User: A phenylalanine sits among the helical residues of the site on my target, a HEPN domain-containing protein from Flavobacterium.

The target sequence is: MEKFREAIIILFASYEIKYSLEKGRSKDKTEHFVFVQSFLQEFEENLESFAQKYFKDNNFSPEAMAEGKRYMEKIIEKLASKV

The starting minibinder is: SYAEKIEELIDKFIRRNPSLREPILKLKDYFEDLIGKAKDEREALREFNRLGIIFLKRQKRKAKVRLGERFSEEIDEDFEDFIEELEEILEELS

Predicted starting complex, target first:
């Protein structure tokens, strides 16, 4: 579980940097709204893809998978609140 | 019109769920900006409904996490009703 959380924190940090670099490229509020939706969707998809592989490769129990998914949801919400 | 219906859906949700108003006001701002700049209103309405559905599903997940057990069946139904109405409008615009 600890290694899983560390990997997710690294991905989160990389997306924070990506957001700060890209947020200024939007021309108006409409482009910014679309960018934010795409940006968050990409993060969620990358997290889900990583987690599915990690759970399988490390033989996570159903309880461990549920705990991991709860942590992922918290991290997704944390990024969403910053954008 | 579809535009009037969408504004009513937004305002209804805010009236029923004032504690969740902030993200929905951002959605309203997006709608008004998109429609105000639209060369093709029908296409703008399609785009709004598509992105609005995605946005509302995300807001529902966020509200579930934030509220925990306080996330009532009534709040769930309000999100689902809003999403379903946008899906219906999107289908009619297709």
């Amino acid at each position: 579980m600890e290694k899983f959380r560390e990997a997710i924190i690294i991905l989160f940090a990389s997306y924070e940097i990506k957001y700060s670099l890209e947020k200024g490229r939007s021309k108006d509020k409409t482009e910014h709204f679309v960018f934010v939706q795409s940006f968050l969707q990409e993060f969620e998809e990358n997290l889900e893809s990583f987690a599915q592989k990690y759970f399988k490769d490390n033989n996570f129990s159903p309880e461990a998978m549920a705990e991991g998914k709860r942590y992922m949801e918290k991290i997704i919400e944390k990024l969403a609140s910053k954008v | 019109s579809y535009a009037e219906k969408i504004e009513e859906l937004i305002d209804k949700f805010i009236r029923r769920n004032p504690s969740l108003r902030e993200p929905i006001l951002k959605l309203k701002d997006y709608f008004e900006d998109l429609i105000g700049k639209a060369k093709d209103e029908r296409e703008a309405l399609r785009e709004f409904n598509r992105l609005g559905i995605i946005f509302l599903k995300r807001q529902k997940r966020k509200a579930k996490v934030r509220l925990g057990e306080r996330f009532s069946e009534e709040i769930d139904e309000d999100f689902e009703d809003f999403i379903e109405e946008l899906e219906e409008i999107l289908e009619e615009l297709s």

How do they meet?

Model: Every structure and binding effect here is a computational prediction, not a measurement. The binder's Leu27 and Tyr30, on helix 2, join Leu51 and Phe55, on helix 3, around that phenylalanine, the target's Phe33. Salt bridges link binder Lys37 to target Asp28, and binder Arg58 and Arg61 to target Glu44. Each candidate carries substitutions in the binder and is compared with the parent, the best design so far.

User: What happens with histidine in place of Arg61?

Model: Predicted affinity falls. Arginine pairs with the target's Glu44, whereas the histidine candidate cannot be placed reliably. Histidine is shorter and mostly uncharged, so it probably cannot keep that salt bridge.

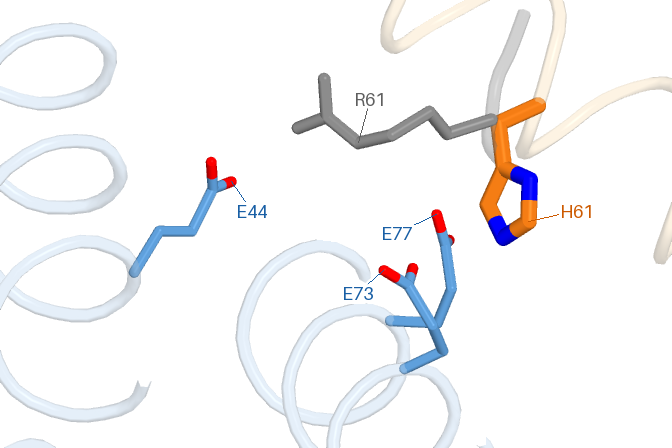
Histidine in place of Arg61, with the old side chain gray, the new one orange, and target Glu44, Glu73 and Glu77 blue. Throughout, dashed lines are the polar contacts of just the one model drawn; the description keeps to bonds found in a majority of the models.

User: And serine in place of Arg58?

Model: This candidate is expected to be a weaker binder. The arginine hydrogen-bonds to target Gln37, lies against Leu40 and pairs with Glu44. Serine's contacts are uncertain, but such a small, neutral side chain seems unlikely to cover those roles.

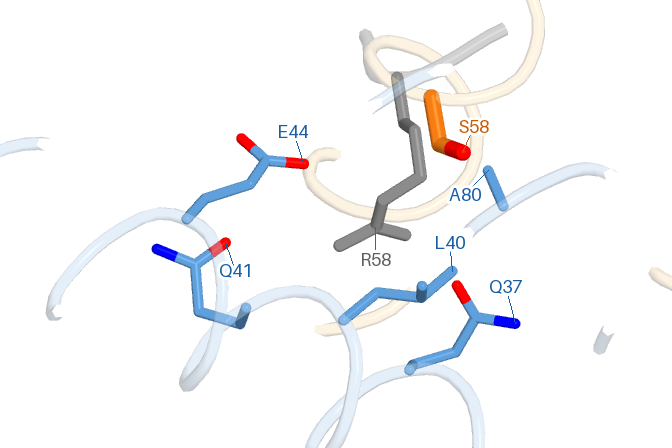
Serine in place of Arg58, with target Gln37, Leu40, Gln41 and Glu44.

User: What about asparagine in place of Phe55?

Model: The substitution is predicted to be deleterious. The parent's ring rests on target Phe33 and Gln37. No dependable arrangement emerges for asparagine, which presumably lacks the broad nonpolar face this patch favors.

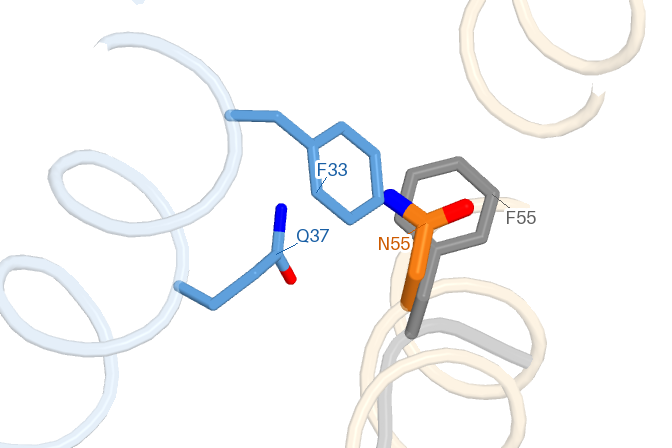
Asparagine in place of Phe55, with target Phe33 and Gln37.

User: How does tyrosine in place of Arg61 fare?

Model: Predicted affinity falls, and the bound geometry is unclear. Tyrosine reaches farther than histidine, yet neither offers a steady positive charge, which suggests that the salt bridge to target Glu44 matters.

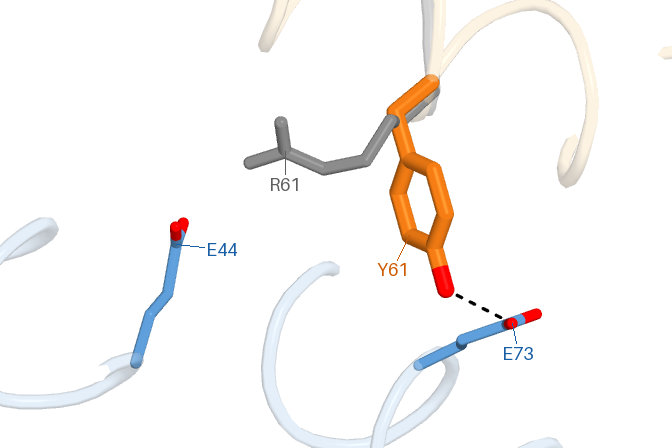
Tyrosine in place of Arg61, with target Glu44 and Glu73.

User: And leucine in place of Phe55?

Model: A weaker binder is expected. There is no trustworthy picture of the new contacts. Since leucine is nonpolar too, greasiness alone appears insufficient, and target Phe33 and Gln37 may need the ring's size or flat shape.

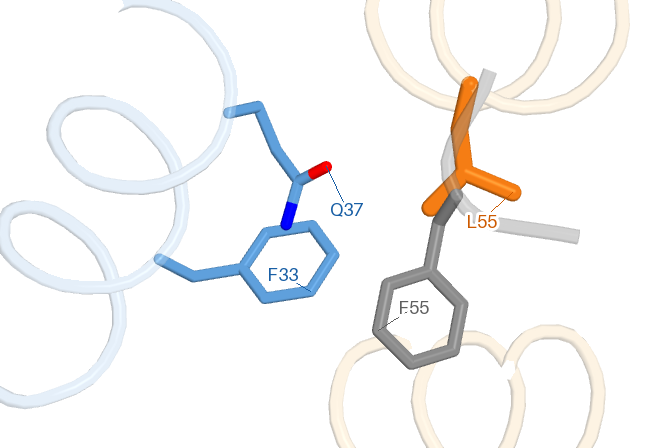
Leucine in place of Phe55, with target Phe33 and Gln37.

User: What does isoleucine in place of Leu51 do?

Model: Predicted affinity rises, and this candidate becomes the parent. Isoleucine keeps leucine's contacts with target Phe33 and Val34 and adds Gln37. Elsewhere, binder Ile54 meets target Gln41, and binder Asp33 trades its hydrogen bond to target Thr30 for a salt bridge to Lys29, escaping the like charge of Asp28. Branching nearer the backbone may subtly reseat the helices.

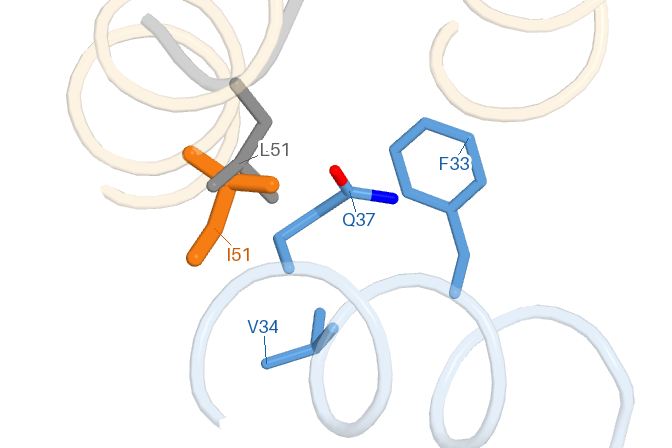
Isoleucine in place of Leu51, with target Phe33, Val34 and Gln37.

User: What about glycine in place of Leu27?

Model: This is expected to be a much weaker binder. Leucine presses against target Phe33, while the glycine candidate has no reliable placement. Removing the side chain probably leaves a gap, and glycine's flexibility may also loosen helix 2.

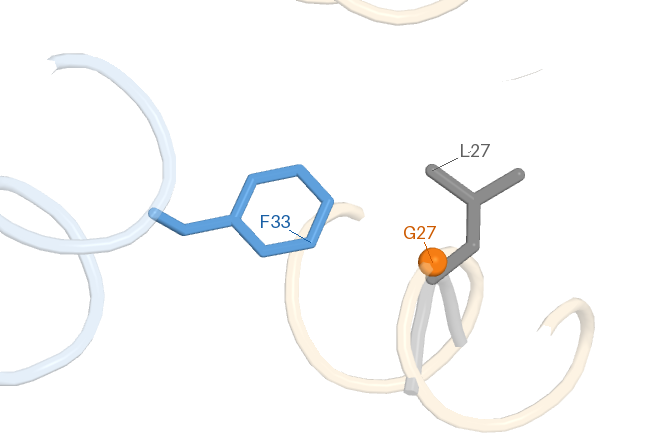
Glycine in place of Leu27, with target Phe33.

User: And leucine in place of Ile51, together with tyrosine in place of Lys62?

Model: Predicted affinity rises sharply, making this the new parent. On helix 3, Lys62 only grazes target Glu77, whereas tyrosine lies across target Ile76, Glu77 and Ala80 and hydrogen-bonds to Glu44. Its ring offers a packing surface with a polar tip. Leu51 touches the same target residues as isoleucine. Binder Lys26 gains a hydrogen bond to the backbone of target Val83, while binder Asp33 loses its salt bridge and returns toward target Asp28 and Thr30.

Restoring Leu51 leaves tyrosine as the only difference from the start, so the gain over that design belongs to Tyr62.

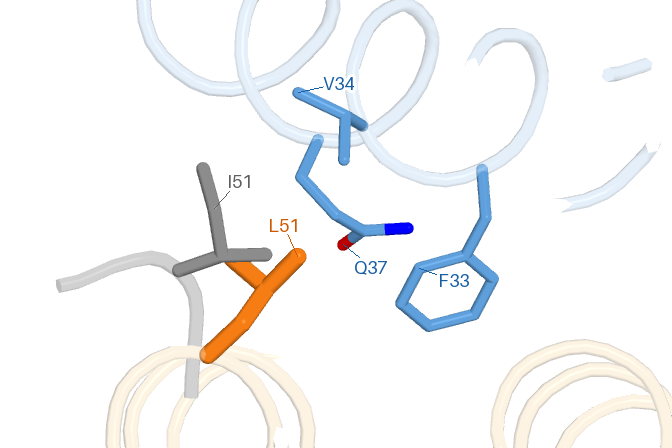
Leucine in place of Ile51, with target Phe33, Val34 and Gln37.

User: What comes of tyrosine in place of Arg58 and phenylalanine in place of Tyr62?

Model: The pair is predicted to be deleterious. Tyr58 touches target Gln41 and hydrogen-bonds to Glu44, but lacks arginine's salt bridge, its hydrogen bonds to Gln37 and Gln41, and its contact with Leu40. Phe62 preserves the ring packing without the hydrogen bond to target Glu44. Either substitution, or both, could be responsible.

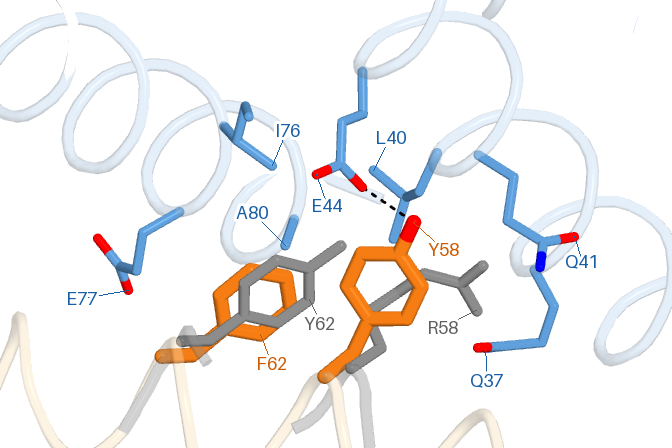
Tyrosine in place of Arg58 and phenylalanine in place of Tyr62, with target Gln37, Gln41, Glu44, Ile76 and Glu77.

User: And glutamate in place of Asp33?

Model: It is predicted to be neutral, so the parent stays. On helix 2, glutamate rests against target Lys29 and Thr30 but gives up aspartate's hydrogen bonds to Thr30. Its negative charge remains near target Asp28, so any repulsion probably persists.

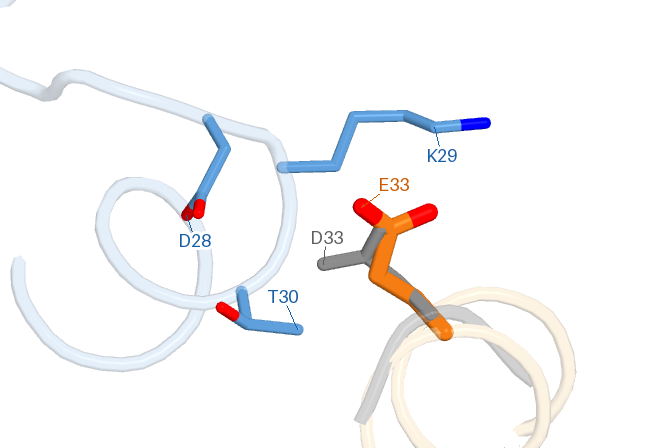
Glutamate in place of Asp33, with target Asp28, Lys29 and Thr30.

User: How about tyrosine in place of Lys37?

Model: Predicted affinity is about the same, and the substitution is not kept. The salt bridge to target Asp28 disappears, and tyrosine finds no lasting partner. New contacts elsewhere, including binder Tyr30 against target Val34, may compensate, or the bridge may contribute little.

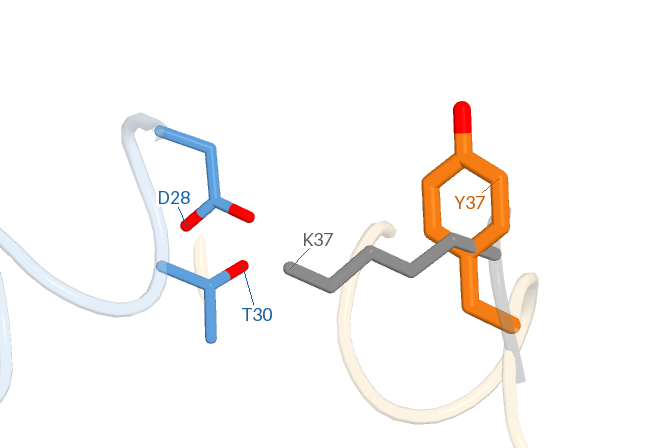
Tyrosine in place of Lys37, with target Asp28 and Thr30.

User: What about glutamate in place of Leu51, with lysine in place of Arg66?

Model: Together they are predicted to be neutral, leaving the parent unchanged. Glu51 loses leucine's hold on target Phe33, Val34 and Gln37, while Lys66, farther along helix 3, settles against target Glu77, which arginine only brushes. The contacts do not readily explain why losing that nonpolar packing is tolerated.

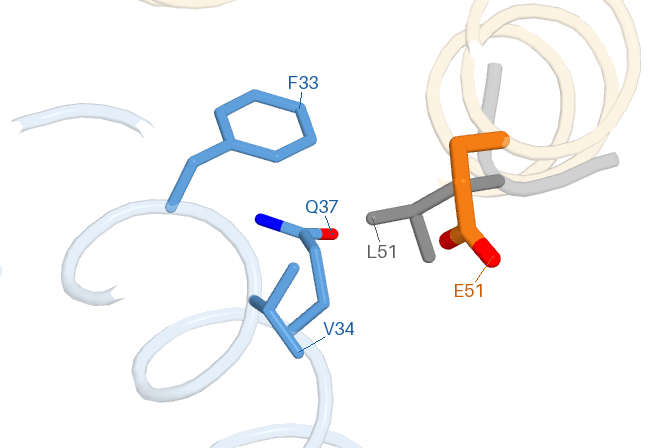
Glutamate in place of Leu51, with target Phe33, Val34 and Gln37.

User: And threonine in place of Leu27, plus leucine in place of Asp33?

Model: Predicted affinity falls. The shorter threonine scarcely reaches target Phe33. Leu33 removes the like charge near target Asp28 and touches Lys29 and Thr30, but loses the hydrogen bonds to Thr30. Poorer coverage of Phe33 would fit the glycine result, although the two substitutions cannot be separated here.

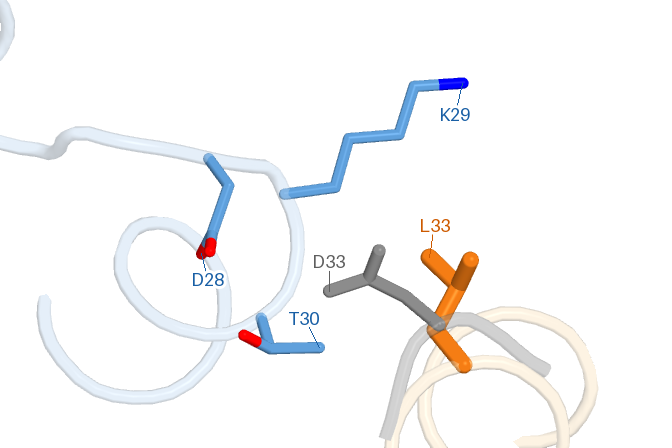
Leucine in place of Asp33, with target Asp28, Lys29 and Thr30.

User: What does methionine in place of Lys26 do?

Model: The candidate is expected to bind about as well as the parent, which stays. This helix 2 position exchanges a hydrogen bond to the backbone of target Val83 for nonpolar contact with Phe33, plausibly an even trade.

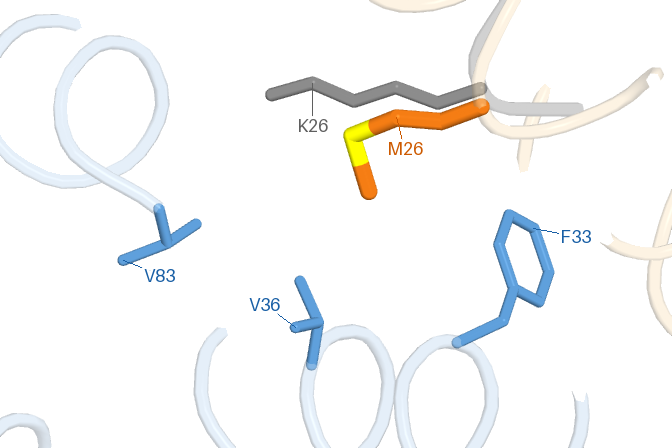
Methionine in place of Lys26, with target Phe33, Val36 and Val83.

User: And methionine in place of Leu51?

Model: Predicted affinity holds steady, and leucine is retained. Flexible, nonpolar methionine covers target Phe33, Val34 and Gln37 just as leucine does, which likely explains the similarity.

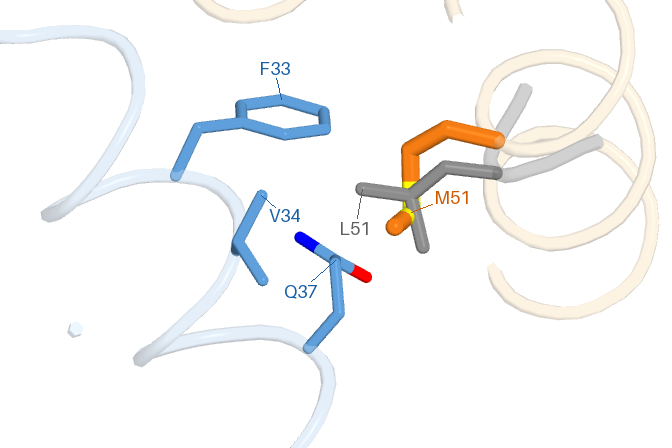
Methionine in place of Leu51, with target Phe33, Val34 and Gln37.

User: What about histidine in place of Tyr30, with phenylalanine in place of Tyr62?

Model: This candidate is expected to be a weaker binder. His30 still meets target Thr30 and Phe33, though with a smaller ring. Phe62 stays against target Ile76, Glu77 and Ala80 but cannot hydrogen-bond to Glu44, and binder Phe55 loses contact with target Gln37. Both candidates containing Phe62 fare worse, hinting that the hydroxyl matters, but neither isolates it.

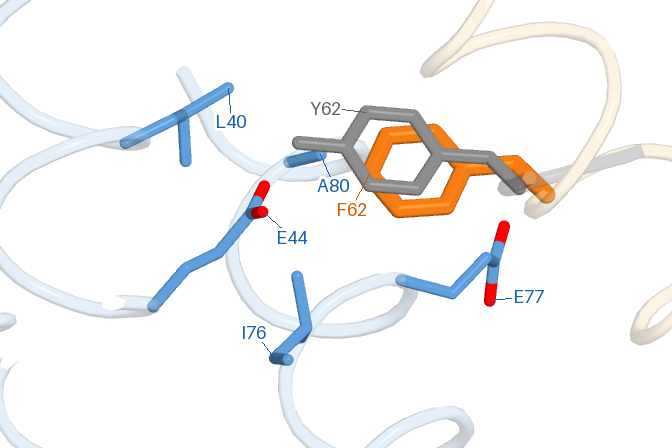
Phenylalanine in place of Tyr62, with target Leu40, Glu44, Ile76, Glu77 and Ala80.

User: Which design is best overall?

Model: It is the starting design with tyrosine in place of Lys62. It is expected to be a much stronger binder than the start, and its interface is modelled with confidence.

Its sequence is: SYAEKIEELIDKFIRRNPSLREPILKLKDYFEDLIGKAKDEREALREFNRLGIIFLKRQKRYAKVRLGERFSEEIDEDFEDFIEELEEILEELS

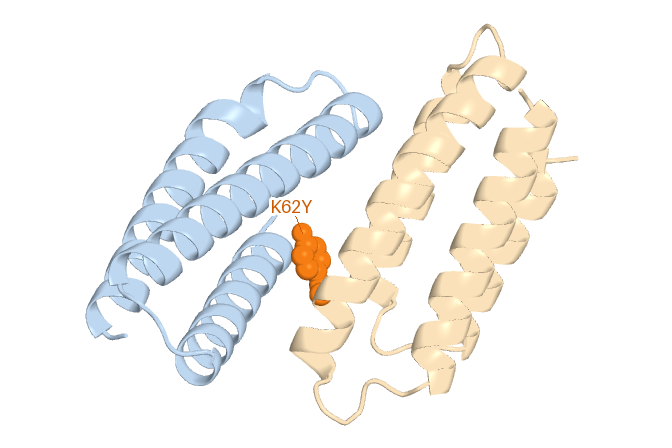
The whole complex, with the target pale blue, the binder pale orange, and tyrosine in place of Lys62 as orange spheres.

User: What does this target want from a binder?

Model: The predictions favor substantial nonpolar and aromatic side chains around target Phe33, particularly binder Leu27 and Phe55, with Tyr30 alongside. Around target Glu44, they favor long, positive side chains, as in binder Arg58 and Arg61; in the best design, the latter also pairs with target Glu48 and Glu73. At binder position 62 they favor tyrosine, whose ring covers target Ile76, Glu77 and Ala80 while its hydroxyl reaches Glu44.

Binder positions 26, 33, 37 and 51 appear more forgiving, each accepting at least one alternative. The changes to avoid are stripping back Leu27, replacing the ring of Phe55 with a smaller side chain, removing the charge of Arg58 or Arg61 and, less certainly, dropping the hydroxyl of Tyr62.